The binder covers a largely helical surface of its target, where isoleucines and other nonpolar side chains lie among charged residues, beside a loop histidine and the end of the chain. The target is a winged helix-turn-helix domain-containing protein from Eubacteriales, and the binder is a nanobody.

Target sequence: MRKKTIDTIPVLSESMKTILSSFSKSRSLPASLVKRSKIILLSSQGFSNQIVATKIGLHYNHVATWRNRFLQALPSLRDIESGTPDKLEEEIRLLLSDRKRSGASPTFTPEQIIRIIDLACKNPCDFGYEASHWSLSLLVTEIKKQGIADRISEKSVSRFLKMR

Starting nanobody: QLQLVESGGGLVQPGGSLRLSCEASGFAVSTSNMAWYRQAPGKQRELVAFIRPDGTTLYADSVKGRFTISRDNAKNTVYLQMNSLRPEDTAIYYCAKIEFSGGRLYVDYWGKGTPVTVSS

Computed backbone of the complex, before any changes:
Amino acid sequence: MRKKTIDTIPVLSESMKTILSSFSKSRSLPASLVKRSKIILLSSQGFSNQIVATKIGLHYNHVATWRNRFLQALPSLRDIESGTPDKLEEEIRLLLSDRKRSGASPTFTPEQIIRIIDLACKNPCDFGYEASHWSLSLLVTEIKKQGIADRISEKSVSRFLKMR
Amino acid sequence: QLQLVESGGGLVQPGGSLRLSCEASGFAVSTSNMAWYRQAPGKQRELVAFIRPDGTTLYADSVKGRFTISRDNAKNTVYLQMNSLRPEDTAIYYCAKIEFSGGRLYVDYWGKGTPVTVSS
Repeated sequence: MRKKTIDTIPVLSESMKTILSSFSKSRSLPASLVKRSKIILLSSQGFSNQIVATKIGLHYNHVATWRNRFLQALPSLRDIESGTPDKLEEEIRLLLSDRKRSGASPTFTPEQIIRIIDLACKNPCDFGYEASHWSLSLLVTEIKKQGIADRISEKSVSRFLKMR
Repeated sequence: QLQLVESGGGLVQPGGSLRLSCEASGFAVSTSNMAWYRQAPGKQRELVAFIRPDGTTLYADSVKGRFTISRDNAKNTVYLQMNSLRPEDTAIYYCAKIEFSGGRLYVDYWGKGTPVTVSS
């Protein structure tokens, strides 16, 4: 199989570049949105999905997913830009947000769950923290650091710890 | 008072099998989260197998497909069937009761451990 469709370059207008660059530098937007904006910007410069994944520290499949979603939406974004340009930023924000918008939780594999349980039973100081026990926020930080999950909410961690 | 007594460890050749047993007293395994951990020389203890009260099992990638956790509620005993053993499975194996209380997940009680050596 050839890689041409995977490496299709999203051709961005100057307005789109400005919006995505702003998102990629934001300290107030969700980290996932910041990273997805970087995926699109790097993809527009001609980098392959593999190179983009390496530069950002994400899995190849995540890069490919967001690149393709943006490419599919690009004709619609161009229509918005020509017709109602003041709405372009919000449409790009919505496009790069969580697919469900209702806050639907990701599915976690049994292997991820057992690793989270194992981590939660250990002492935070073994991982360089000064805390005497895990908080949910600290667990989420370490789960991401260990690469157990790219995204996980405190609510999901709490659910796994309750062991019902 | 809670007690966990492991047995069934020993020396086995690569490719061999062992069945570990963990007899519990002072609580019912049927209503508890039970686990097997292992600790290889120079390494931290790691969770390898876990069973919930509803019977759901979880396994570490390193043992998936080779180890099976099970229980016999009438005997109040948890088992770890270990097949296709490898030298890297050499460790002290611990039975554990895991509890969630006060917003924290922790091991409520550890067994004393049973050594398993996989060596030719």

All structures here are predicted, and each outcome is computed from the modelled interface rather than measured. Numbering runs sequentially along each chain, without an antibody scheme. Each design makes replacements in the template, the best nanobody so far.

## Design 1

Problem: In the binder's third binding loop, CDR3, Arg104 lies against and hydrogen-bonds to target His133, while Val107 touches target Cys121. What does Arg104→Lys/Val107→Pro do?

Solution: The predicted effect is strongly negative, and no reliable binding arrangement emerges. Lysine may miss the hydrogen bond, or proline may distort the loop.

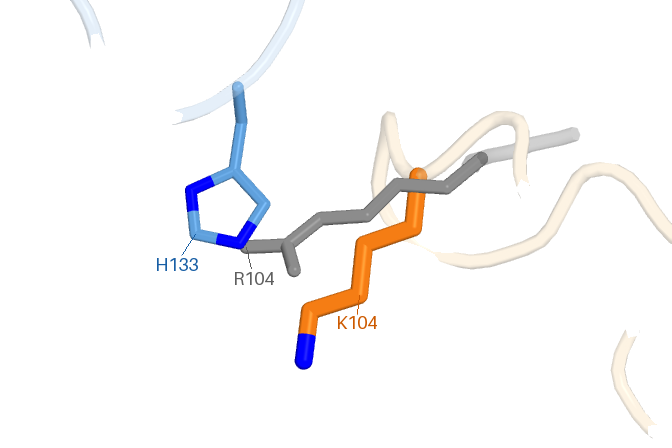
Arg104→Lys near target His133, with the old side chain gray, the new one orange and target residues blue. These views use one predicted model apiece and draw its polar contacts as dashes; only those that persist from model to model count as bonds in the text.

## Design 2

Problem: Tyr106 in CDR3 only grazes target Cys121. Does Tyr106→Phe matter?

Solution: The predicted effect is neutral, and the template stays. Phenylalanine grazes the same cysteine, suggesting that the hydroxyl contributes little.

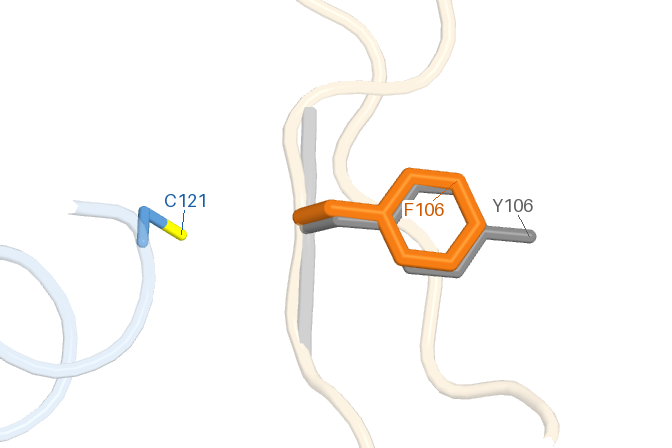
Tyr106→Phe beside target Cys121.

## Design 3

Problem: Phe50 in CDR2 rests on target Ile117 and Met163. How does Phe50→Arg fare?

Solution: It has a large negative predicted effect, leaving the nanobody's placement uncertain. A charged group probably suits this nonpolar patch poorly.

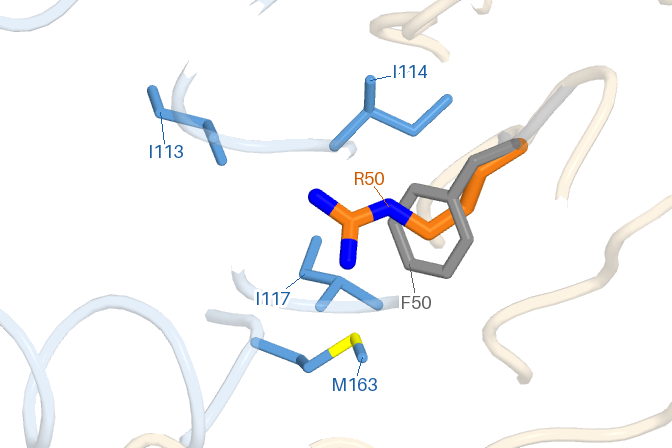
Phe50→Arg, overlaid on the template's pose, near target Ile114, Ile117 and Met163.

## Design 4

Problem: Asn33 in CDR1 touches target Met163, and Leu105 in CDR3 contacts target Ile117, Ala120, Cys121, Leu161 and Met163. What follows from Asn33→Val/Leu105→Ile?

Solution: The predicted effect is sharply negative, with no dependable complex. Both new side chains branch next to the backbone and may fit awkwardly, but neither is tested alone.

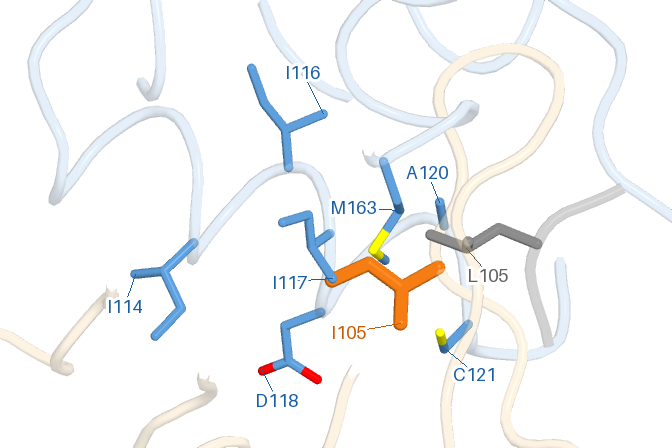
Leu105→Ile, overlaid on the template's pose, near target Ile117, Ala120 and Cys121.

## Design 5

Problem: Leu105→Ala cuts that same leucine, with its broad nonpolar contact, down to a methyl group. What happens?

Solution: The predicted effect is strongly positive, and this design becomes the template. Ala105 keeps only target Ala120, but contacts form elsewhere. Binder Phe100 reaches target Ile117, binder Arg52 hydrogen-bonds to the backbone of target Lys162, and binder Asp61 gains a backbone hydrogen bond with target Glu111. Binder Asn33 loses its packing against target Met163. Leucine may have acted as a wedge whose removal lets neighbouring residues settle.

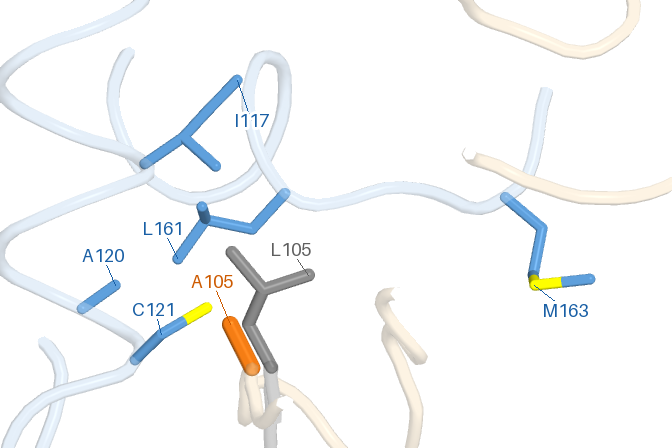
Leu105→Ala among target Ile117, Ala120, Cys121 and Leu161.

## Design 6

Problem: Arg52 in CDR2 hydrogen-bonds to the target backbone at Phe160 and Lys162, and Ile98 in CDR3 leans on target Cys121. What about Arg52→Tyr/Ile98→Val?

Solution: With a positive predicted effect, both replacements enter the template. Tyr52 keeps only the bond to Phe160, and Val98 scarcely reaches Cys121. These reduced contacts do not explain the gain, and neither replacement can be credited alone.

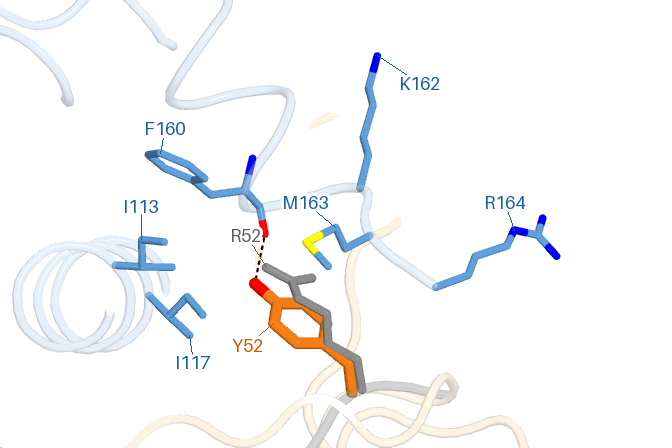
Arg52→Tyr near target Phe160 and Lys162.

## Design 7

Problem: Binder Phe50 now covers target Ile114 and Ile117, while Phe100 in CDR3 meets target Ile117 and Leu161. What does Phe50→Met/Phe100→Trp bring?

Solution: A heavily negative effect is predicted, and the nanobody finds no convincing position. Flexible methionine may pack less well than a flat ring, or tryptophan may be too bulky.

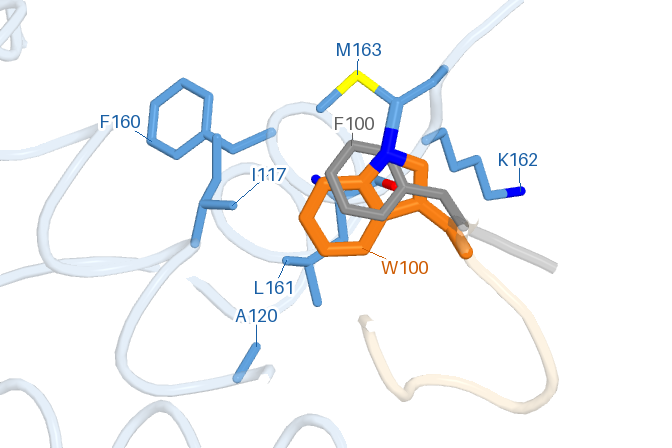
Phe100→Trp near target Ile117 and Leu161.

## Design 8

Problem: Phe50→Glu puts an acid in place of the ring on target Ile114 and Ile117. What is the result?

Solution: The predicted effect is strongly negative, without a trustworthy pose. Burying a carboxylate is probably costly, since isoleucines offer nothing to replace the water it sheds.

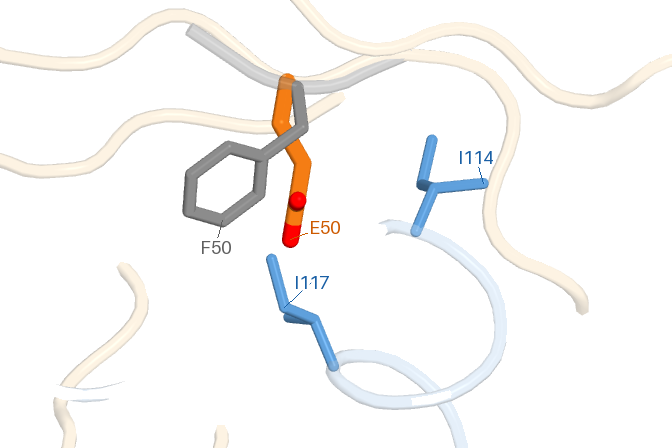
Phe50→Glu, overlaid on the template's pose, against target Ile114 and Ile117.

## Design 9

Problem: Binder Asn33 just brushes target Met163, and binder Ala105 now sits against target Ala120 and Leu161. How does Asn33→Tyr/Ala105→Trp turn out?

Solution: The pair has a large negative predicted effect and yields no clear binding mode. Tryptophan plausibly overfills the space that suits alanine, though tyrosine may contribute.

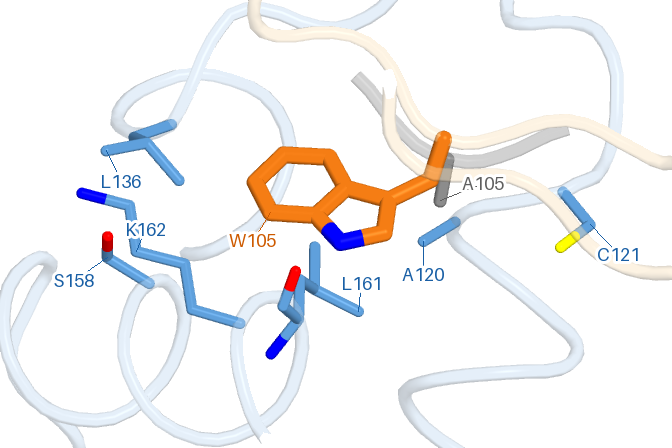
Ala105→Trp, overlaid on the template's pose, near target Ala120, Cys121 and Leu161.

## Design 10

Problem: Binder Arg104 hydrogen-bonds to target His133, and binder Val107 now hardly meets target Cys121. What comes of Arg104→Tyr/Val107→Glu?

Solution: The predicted effect is steeply negative. Tyr104 lies against His133 without the hydrogen bond, and Glu107 presses on Cys121. Either the missing bond or a charge beside the rather nonpolar cysteine could be responsible.

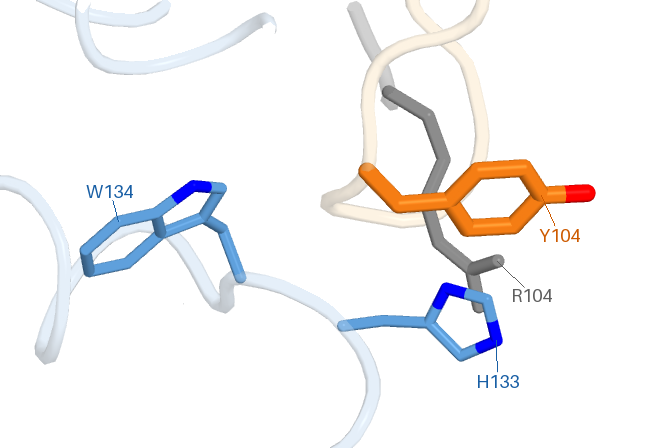
Arg104→Tyr beside target His133 and Trp134.

## Design 11

Problem: Arg104→Lys/Ala105→Leu alters the binder's partner for target His133 and its methyl against target Ala120 and Leu161. Which way does it go?

Solution: The effect is predicted to be strongly negative, and the pose becomes unreliable. Leucine may crowd the interface, while lysine keeps arginine's charge but lacks its flat hydrogen-bonding group.

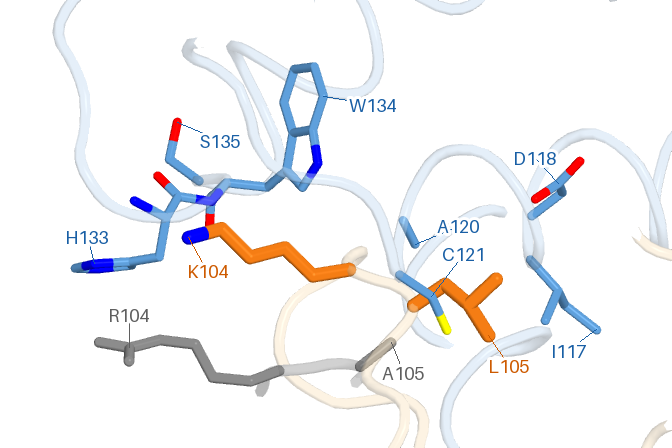
Arg104→Lys/Ala105→Leu, overlaid on the template's pose, near target Ala120, Cys121 and His133.

## Design 12

Problem: Pro53 in CDR2 rests against the target's last residue, Arg164. What does Pro53→Thr change?

Solution: The predicted effect is about neutral, so the template keeps proline. Threonine makes no lasting target contact, which suggests that this one is dispensable.

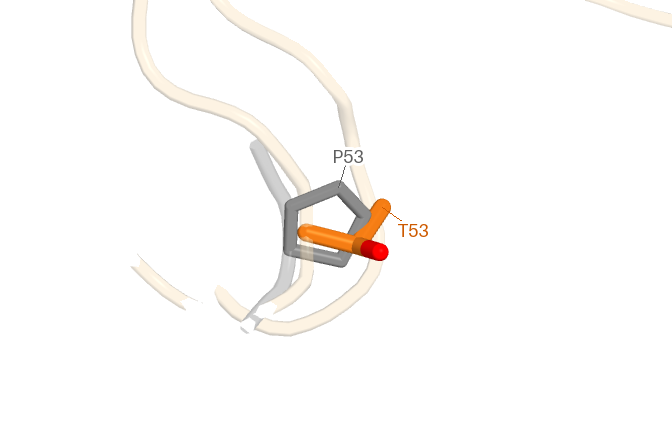
Pro53→Thr, with the old binder overlaid on the new pose and no target residue close enough to draw.

## Design 13

Problem: Phe50→Val offers target Ile114 and Ile117 a smaller nonpolar partner. How does it compare?

Solution: Its predicted effect is strongly negative. Val50 touches only Ile114, and binder Tyr52 loses its bond to the backbone of target Phe160, although binder Val107 gains packing against target Cys121. The position seems to need reach as well as nonpolar character.

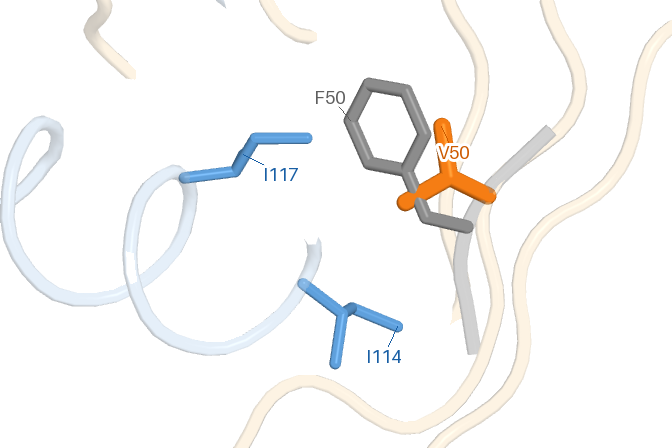
Phe50→Val facing target Ile114 and Ile117.

## Design 14

Problem: Binder Tyr52 hydrogen-bonds to the backbone of target Phe160. What happens with Tyr52→Leu?

Solution: A large negative effect is predicted, with no settled placement. Arginine and tyrosine can both donate a side-chain hydrogen bond, and leucine's inability to do so is a likely cause.

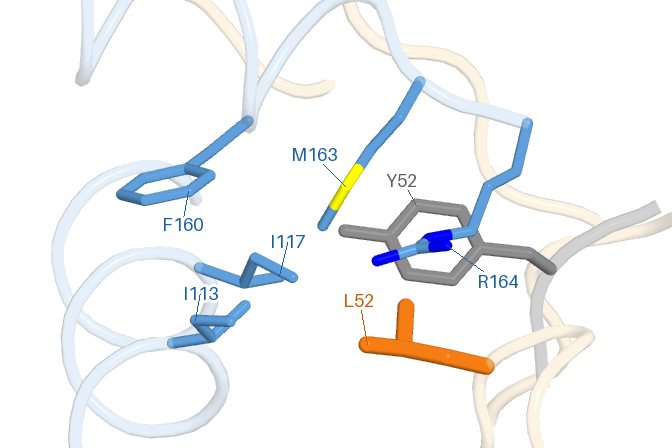
Tyr52→Leu near target Phe160 and Met163.

## Design 15

Problem: Binder Phe100 spans target Ile117 and Leu161, and binder Arg104 holds target His133. What does Phe100→Val/Arg104→Ser do?

Solution: The predicted effect is sharply negative. Val100 retains only Leu161, Ser104 touches target Trp134 instead of His133, and binder Ala105 picks up target Cys121. These new contacts apparently cannot offset the lost ring packing and hydrogen bond, whose separate costs are unknown.

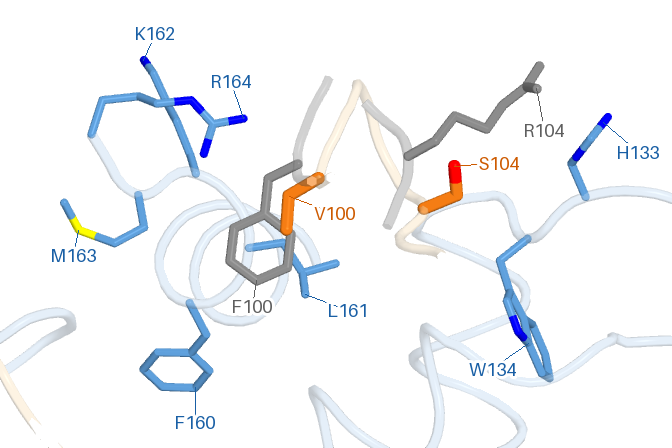
Phe100→Val/Arg104→Ser near target His133, Trp134 and Leu161.

## Design 16

Problem: Asp54 in CDR2 lies against target Arg164, their backbones hydrogen-bonded, and binder Phe50 covers target Ile114 and Ile117. How does Phe50→Arg/Asp54→Glu fare?

Solution: The pair is strongly negative in predicted effect, and no credible complex results. Arginine at position 50 did similar harm alone in design 3, so it probably suffices here, leaving glutamate's role unknown.

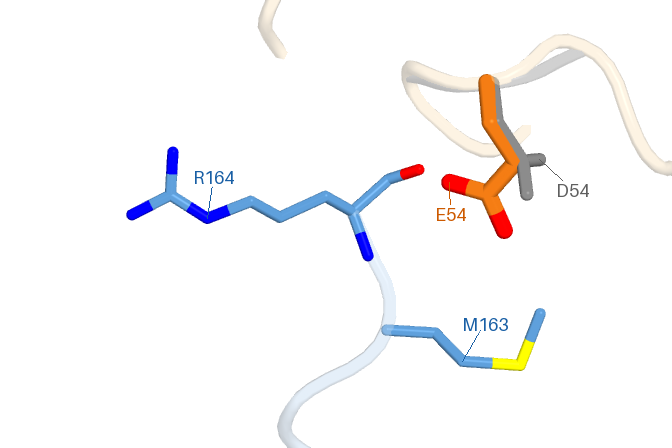
Asp54→Glu, overlaid on the template's pose, near target Met163 and Arg164.

## Design 17

Problem: Binder Ala105 touches target Ala120 and Leu161. With Tyr52 and Val98 in the template, what does Ala105→Leu do alone?

Solution: Restoring leucine has a large negative predicted effect, and the nanobody can no longer be placed with confidence. This supports the inference that space here is tight, and it could account for design 11 without any harm from lysine.

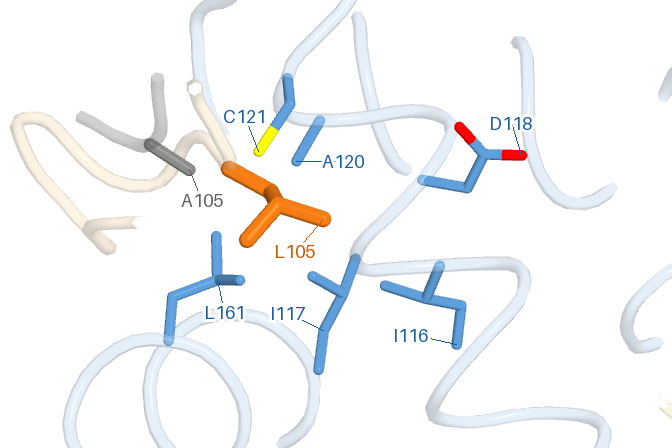
Ala105→Leu, overlaid on the template's pose, near target Ile117, Ala120 and Leu161.

## What the target wants

The best overall is design 6, carrying Arg52→Tyr/Ile98→Val/Leu105→Ala, with a strongly positive predicted effect relative to the start.

Final nanobody: QLQLVESGGGLVQPGGSLRLSCEASGFAVSTSNMAWYRQAPGKQRELVAFIYPDGTTLYADSVKGRFTISRDNAKNTVYLQMNSLRPEDTAIYYCAKVEFSGGRAYVDYWGKGTPVTVSS

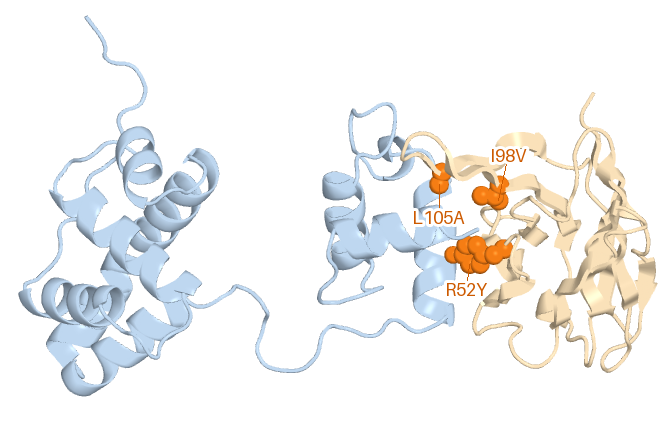
The final complex, with the target pale blue, the binder pale orange and side chains that differ from the start as orange spheres.

The predictions favor nonpolar cover for the target's helical isoleucines. Binder Phe50 spans target Ile114 and Ile117, and binder Phe100 bridges target Ile117 and Leu161. The binder's framework residues Leu47 and Leu58, never varied, extend that cover. At binder position 105, facing target Ala120 and Leu161, the small side chain of alanine is preferred.

Around this core, the predictions favor a hydrogen-bond donor such as tyrosine at binder position 52, reaching the backbone of target Phe160. They also support keeping binder Arg104 against target His133, although it, like Phe100, is only ever replaced alongside another residue. Binder Asp54 adds a backbone link to target Arg164, while binder positions 53 and 106 tolerate the replacements tried.

The changes to avoid, by these predictions, are charge or a short side chain at binder position 50, loss of the donor at 52, and bulk at 105.